# Fitting a minibinder to a Rhizobium PAS domain protein

An arginine stands out on a helix of this target, offering both a positive charge and a long stem for neighbours to lean against. The target is a PAS domain-containing protein from Rhizobium, possibly one domain of it, and the binder is a 94-residue miniprotein. All structures and outcomes here are computed predictions, not measurements.

Target sequence: MMSRLYFEPSKRELPTREAGTYSWNLATNTVMASASVAQLFDLPPDRVRCGLPIERFIEKVHADDRGAVARAIHEAIISGSPYQQTYRLIDGEGKATRVMEYGQCFRDPAGTPSQYAGMIFPVSNATPDCPSTALLRLCQTAQNAAESANNHPVSQLLELAVASLTLPEAVPMTAVVTRH

Starting binder: SEIFKLLEKEVDDAFKVKLTLRLIIVLFVLGMKDAKEKIKKEGGSEEDEKKLKEIFKKFVEKLKAKGYSEEEIKKKFEEYPDFYEDYKEVLEEE

Backbone model:
Amino acid sequence: MMSRLYFEPSKRELPTREAGTYSWNLATNTVMASASVAQLFDLPPDRVRCGLPIERFIEKVHADDRGAVARAIHEAIISGSPYQQTYRLIDGEGKATRVMEYGQCFRDPAGTPSQYAGMIFPVSNATPDCPSTALLRLCQTAQNAAESANNHPVSQLLELAVASLTLPEAVPMTAVVTRH
Amino acid sequence: SEIFKLLEKEVDDAFKVKLTLRLIIVLFVLGMKDAKEKIKKEGGSEEDEKKLKEIFKKFVEKLKAKGYSEEEIKKKFEEYPDFYEDYKEVLEEE
């Protein structure tokens, strides 16, 4: 809902799916996500809002891409480094949709991986003219929406994502602050 | 060969941070599936399948060292029936 309210599609060739956000509670293995993420993954929106295990999302990834996605997630959890990857999603009719994901794993004060959060965007198969600029604008729009809703945890995550997109060096894990 | 080194690194790394049993197993099962698919594309051998079983045995030993019982481990892998059917002999041995 949030991404749809603050995201105005292009008039010429609209993407079939909007950008969305997700949050993965690592202690419970529960991924909660926006309706647009549910649509991208061809999953029931009510179930995705209430939470589903990560396996339910991975099984929607193209078989040839699953290993790379799982490895990148594993590396992101262990290192805390930003995760950035393009992969294909397959719906129930076998139609492929290419998406780009930016995410990061955060740790609690004891140093235990606790929350993995990010954004997922549909991408064109055509060569993108300025993918970093488009991604930055989407994140800034979502950040403004989260601030307007007084959703400080989401606003903080999006602030870190914006910082990562504007700084070519790696984002230090200590710069990531989980809101108390 | 490269896939085995990567998988072994992932097994070792999974225990460097505090994760739930469910998550550790999910990540391992996904990594094993990827390794098996890549080995199959490269013309996998019986020696490759034996090495996958050895990696799974090492993973189970690391779970036991973390204090999980054999019963707990078996129950968790039973939630992944395709994987369980391929590798259940590792879980049923001493």

That arginine is the target's R71, and binder residues L6, E10 and D34 initially touch it. Each step makes replacements in the parent sequence, meaning the best binder so far.

## Step 1: E10Q and L27K

Problem: Following E10Q and L27K, how does predicted binding compare with the parent sequence?

Solution: It is predicted to be worse. Binder E10, in the first helix, rests against target R71 and H74 and forms a salt bridge with R71. Binder L27, in the second helix, also touches H74. The variant cannot be placed reliably. Losing the negative charge or adding a positive one near R71 could each be responsible.

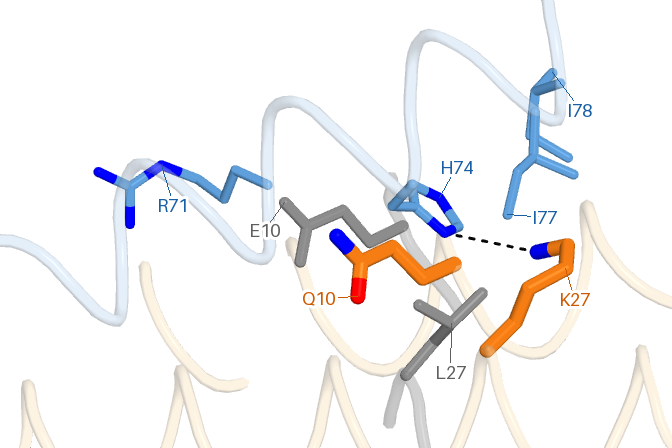
E10Q and L27K near target R71, H74, I77 and I78, with old side chains gray, new ones orange and target residues blue. These views use one predicted model apiece and draw its polar contacts as dashes; the discussion ignores those that don't recur across predictions.

## Step 2: L6Y

Problem: Is there reason to worry that L6Y harms predicted binding?

Solution: Yes, binding is predicted to worsen. Binder L6, in the first helix, leans on target R71, whereas the tyrosine variant has no dependable placement. A rigid ring may fit less well beside the arginine.

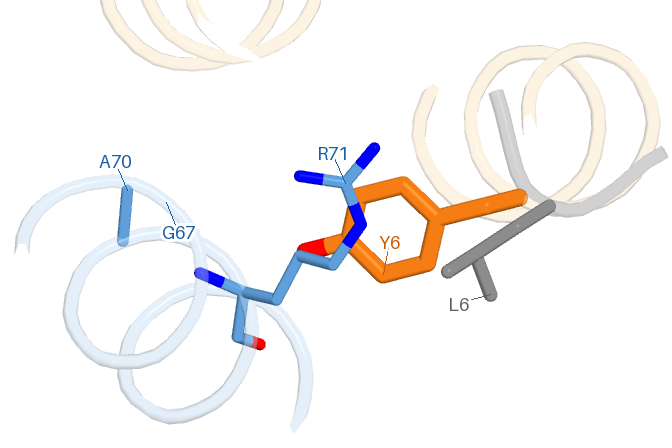
L6Y, overlaid on the parent's pose, with target G67, A70 and R71.

## Step 3: E10N and K50E

Problem: Would a variant with E10N and K50E be expected to lose grip?

Solution: Yes, its predicted grip loosens. Asparagine is shorter than binder E10 and lacks the charge that pairs with target R71. Binder K50, in the third helix, has no lasting target contact, so position 10 is the likelier cause. However, neither replacement is tested alone, and the variant's pose is uncertain.

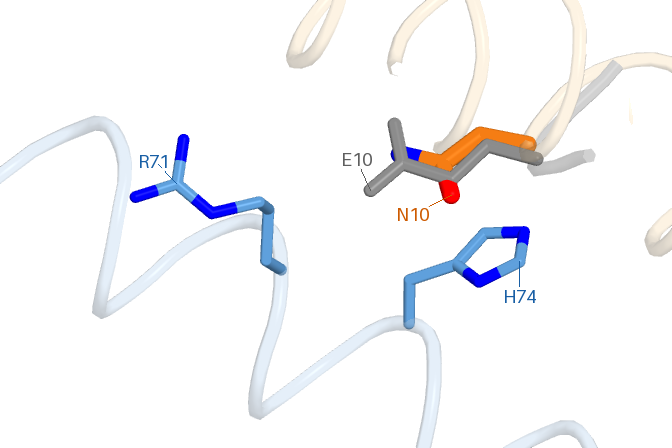
E10N beside target R71 and H74.

## Step 4: T20M

Problem: How does T20M compare with the parent sequence in predicted binding?

Solution: It is predicted to bind worse. Binder T20 lies in the loop after the first helix, against target A27. Methionine's longer chain may crowd this loop-to-loop contact, though no reliable pose shows that.

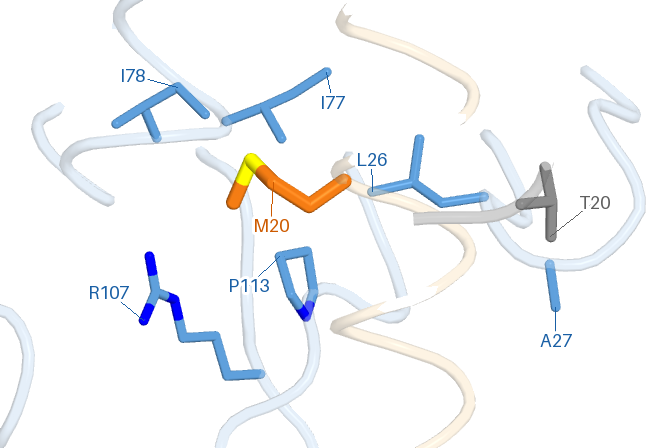
T20M, overlaid on the parent's pose, with target L26, A27, I77, I78, R107 and P113.

## Step 5: G31E

Problem: Should we fear that G31E damages predicted binding?

Solution: Yes, the model expects weaker binding. Binder G31, in the second helix, makes no consistent target contact, and the glutamate variant has no settled pose. Although target R71 is nearby, a carboxylate may be too costly to shield from water here.

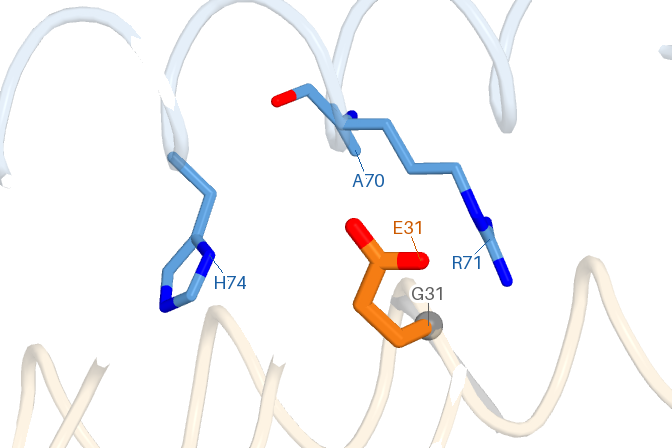
G31E, overlaid on the parent's pose, with target A70, R71 and H74.

## Step 6: K9F

Problem: Would K9F loosen the predicted grip?

Solution: No, the predicted grip stays about the same. Binder K9, in the first helix, has no steady partner on the target. The phenylalanine variant's placement is doubtful, so no new contact can be claimed. The parent sequence stays.

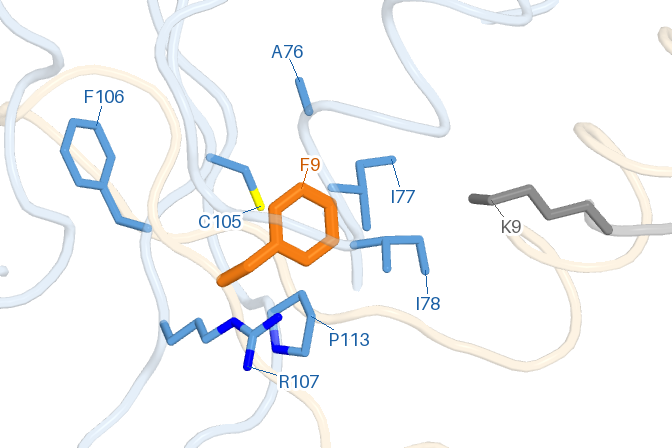
K9F, overlaid on the parent's pose, with target A76, I77, I78, C105, F106, R107 and P113.

## Step 7: A14L

Problem: After A14L, is predicted binding better, worse or comparable?

Solution: It comes out worse in the model. Binder A14, in the first helix, only grazes target H74 and I78. The leucine variant is not placed convincingly, perhaps because there is little room for a larger side chain.

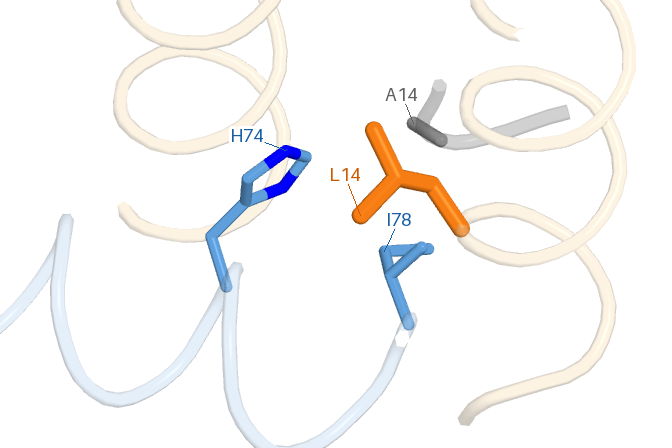
A14L beside target H74 and I78.

## Step 8: G31L

Problem: Is G31L a threat to predicted binding?

Solution: No, it is predicted to enhance binding greatly. Where glycine makes no lasting contact, binder L31 nestles against target A70, R71 and H74. Binder L23 and L27 also gain contact with target I77. Leucine probably fills an empty space and may steady the helix too. Since glutamate fares worse here, nonpolar bulk seems to matter. G31L enters the parent sequence.

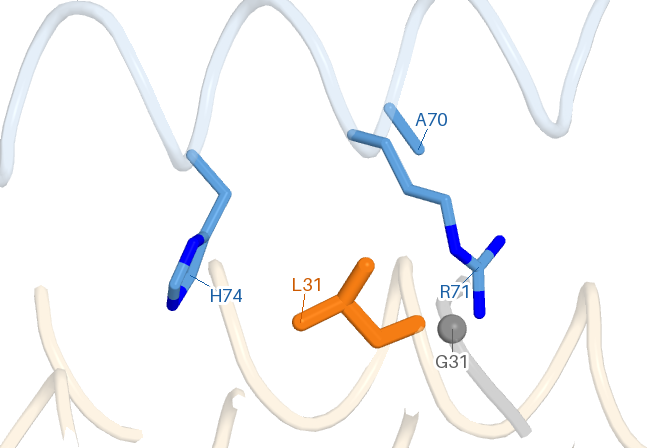
G31L beside target A70, R71 and H74.

## Step 9: D13Y

Problem: With D13Y, would the binder be expected to lose its hold?

Solution: Yes, its predicted hold is far weaker. Binder D13, in the first helix, merely brushes target H74 and I78, and the tyrosine variant has no trustworthy pose. Such faint contacts do not explain so large a drop.

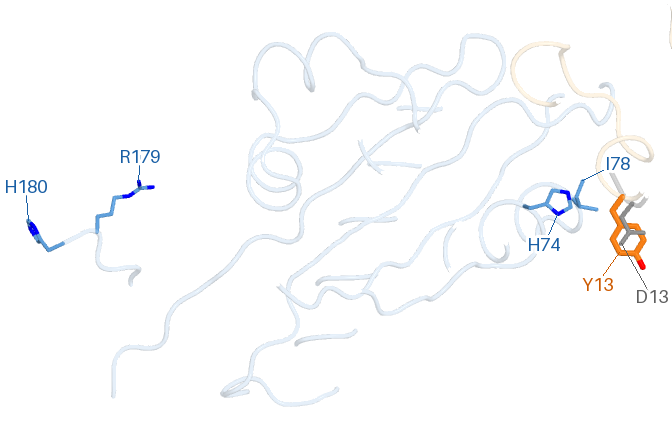
D13Y with target H74, I78, R179 and H180.

## Step 10: D13I

Problem: Where does D13I leave predicted binding relative to the parent sequence?

Solution: It is predicted to be far worse. Aspartate's light touch on target H74 and I78 again gives way to an uncertain pose. Tyrosine and isoleucine differ in shape but both remove a carboxylate, which suggests that binder position 13 favors an acid.

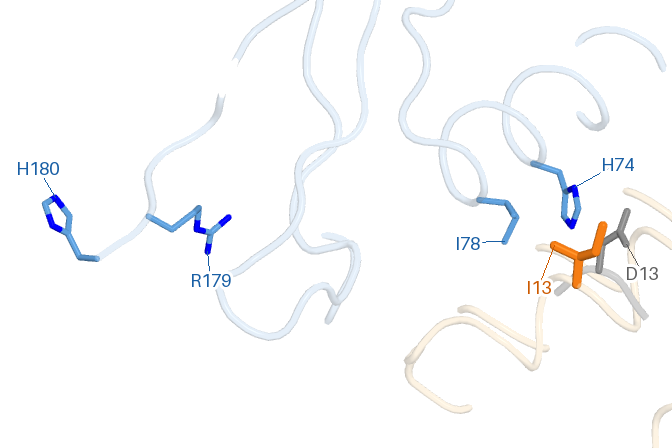
D13I with target H74, I78, R179 and H180.

## Step 11: D13E and V17I

Problem: Should D13E with V17I raise concern about predicted binding?

Solution: No, binding is predicted to improve. Binder E13 reaches farther than aspartate and hydrogen-bonds to target H74, despite approaching the like charge of target E75. In the binder's loop, V17 touches target I78 and P113, while I17 keeps only I78. Binder L27 also loses contact with target H74. The hydrogen bond is a plausible source of the gain, but the replacements are not separated. Both enter the parent sequence.

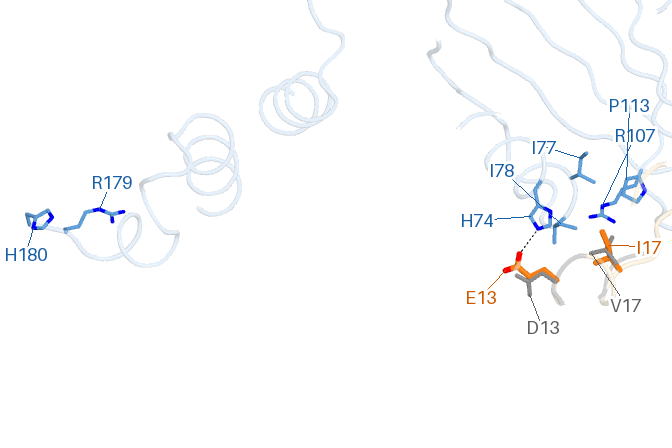
D13E and V17I with target H74, I77, I78, R107, P113, R179 and H180.

## Step 12: E13L and L31Q

Problem: Would E13L with L31Q slacken the predicted grip?

Solution: Yes, the modelled grip is much looser. Leucine cannot make binder E13's hydrogen bond to target H74. Glutamine puts a polar amide where binder L31 covers target A70, R71 and H74. Either could hurt, in line with earlier steps, and the unreliable pose cannot apportion the loss.

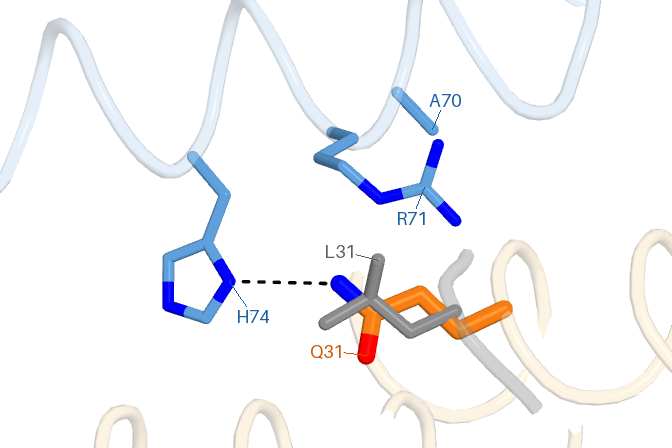
L31Q beside target A70, R71 and H74.

## Step 13: L23Y

Problem: Following L23Y, how does predicted binding compare?

Solution: It is predicted to be far worse. Binder L23, in the second helix, sits against target L26 and I77. Tyrosine keeps these contacts, touches target P113 and hydrogen-bonds to its backbone, but binder L31 loses target H74. The ring may push the helix out of position, so an added hydrogen bond need not mean a better fit.

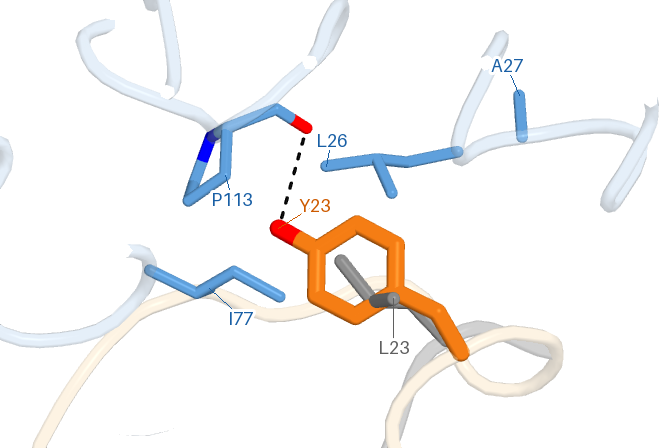
L23Y with target L26, A27, I77 and P113.

## Step 14: L30Y

Problem: Is there cause to worry about predicted binding with L30Y?

Solution: Yes, binding is predicted to worsen sharply. Binder L30, in the second helix, makes a hydrophobic contact with target I58. The tyrosine variant finds no convincing pose, possibly because its ring and hydroxyl overfill a space suited to leucine.

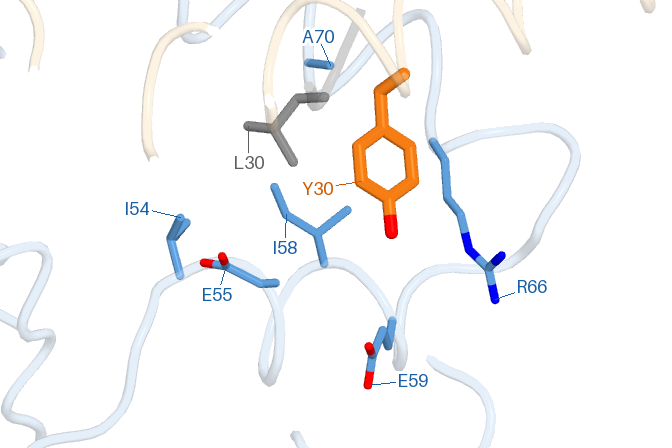
L30Y with target I54, E55, I58, E59, R66 and A70.

## Step 15: L19M

Problem: Would the L19M variant be expected to lose grip?

Solution: No, its predicted grip tightens. Binder L19, in the loop, rests on target P113, while M19 only skims target I77, I78 and T112. Binder I17 and L23, however, both gain contact with P113. The flexible methionine may help by letting its neighbours settle closer. L19M is kept.

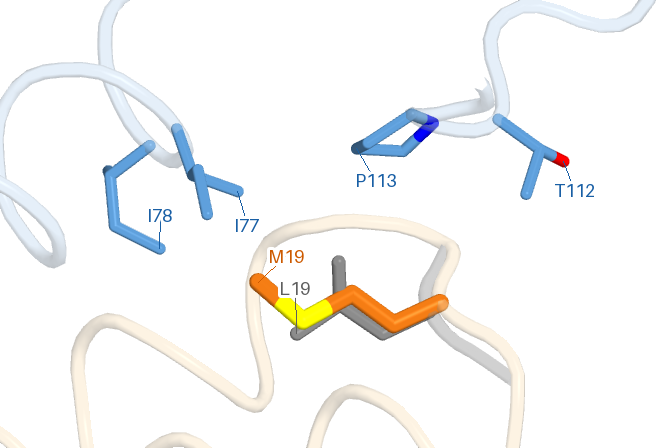
L19M with target I77, I78, T112 and P113.

## The resulting design

The best design carries D13E, V17I, L19M and G31L. It is predicted to bind far better than the starting binder, and its interface is modelled with confidence.

Final binder: SEIFKLLEKEVDEAFKIKMTLRLIIVLFVLLMKDAKEKIKKEGGSEEDEKKLKEIFKKFVEKLKAKGYSEEEIKKKFEEYPDFYEDYKEVLEEE

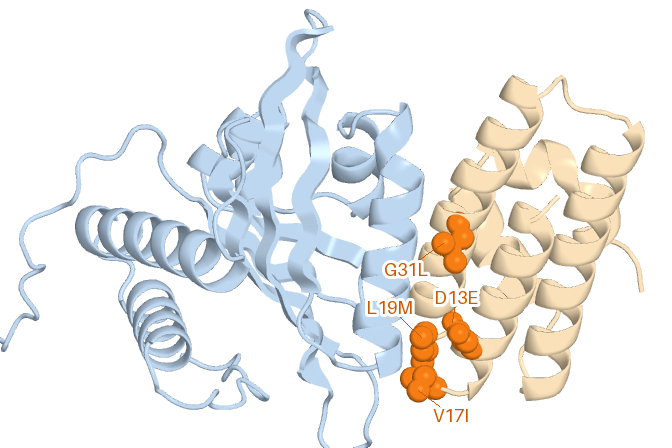
The whole final complex, with the target pale blue, the binder pale orange and side chains that differ from the start as orange spheres.

## What this target wants

The predictions favor aliphatic side chains along the binder's second helix. Leucine at 31, against target A70, R71 and H74, gives the clearest gain. Binder L23 and L27 cover target I77, and binder L30 meets target I58. Elsewhere, binder L6 leans on target R71, and binder I17 touches target I78 and P113, with methionine preferred to leucine at nearby position 19.

The favored polar partners are largely acidic: binder E10 and E13 at target H74, with salt bridges from binder D34 to target R71 and binder E37 to target R66. Binder K41 pairs with target D64, and binder Y80 hydrogen-bonds to target E55. Positions 34, 37, 41 and 80 are never varied, so their importance is inferred from the structure.

The predictions disfavor tyrosine at binder positions 6, 23 and 30, methionine at 20, leucine at 14, glutamate at 31, and tyrosine or isoleucine at 13. Removing the acid at 10 and placing glutamine at 31 also look risky, though these appear only alongside other replacements.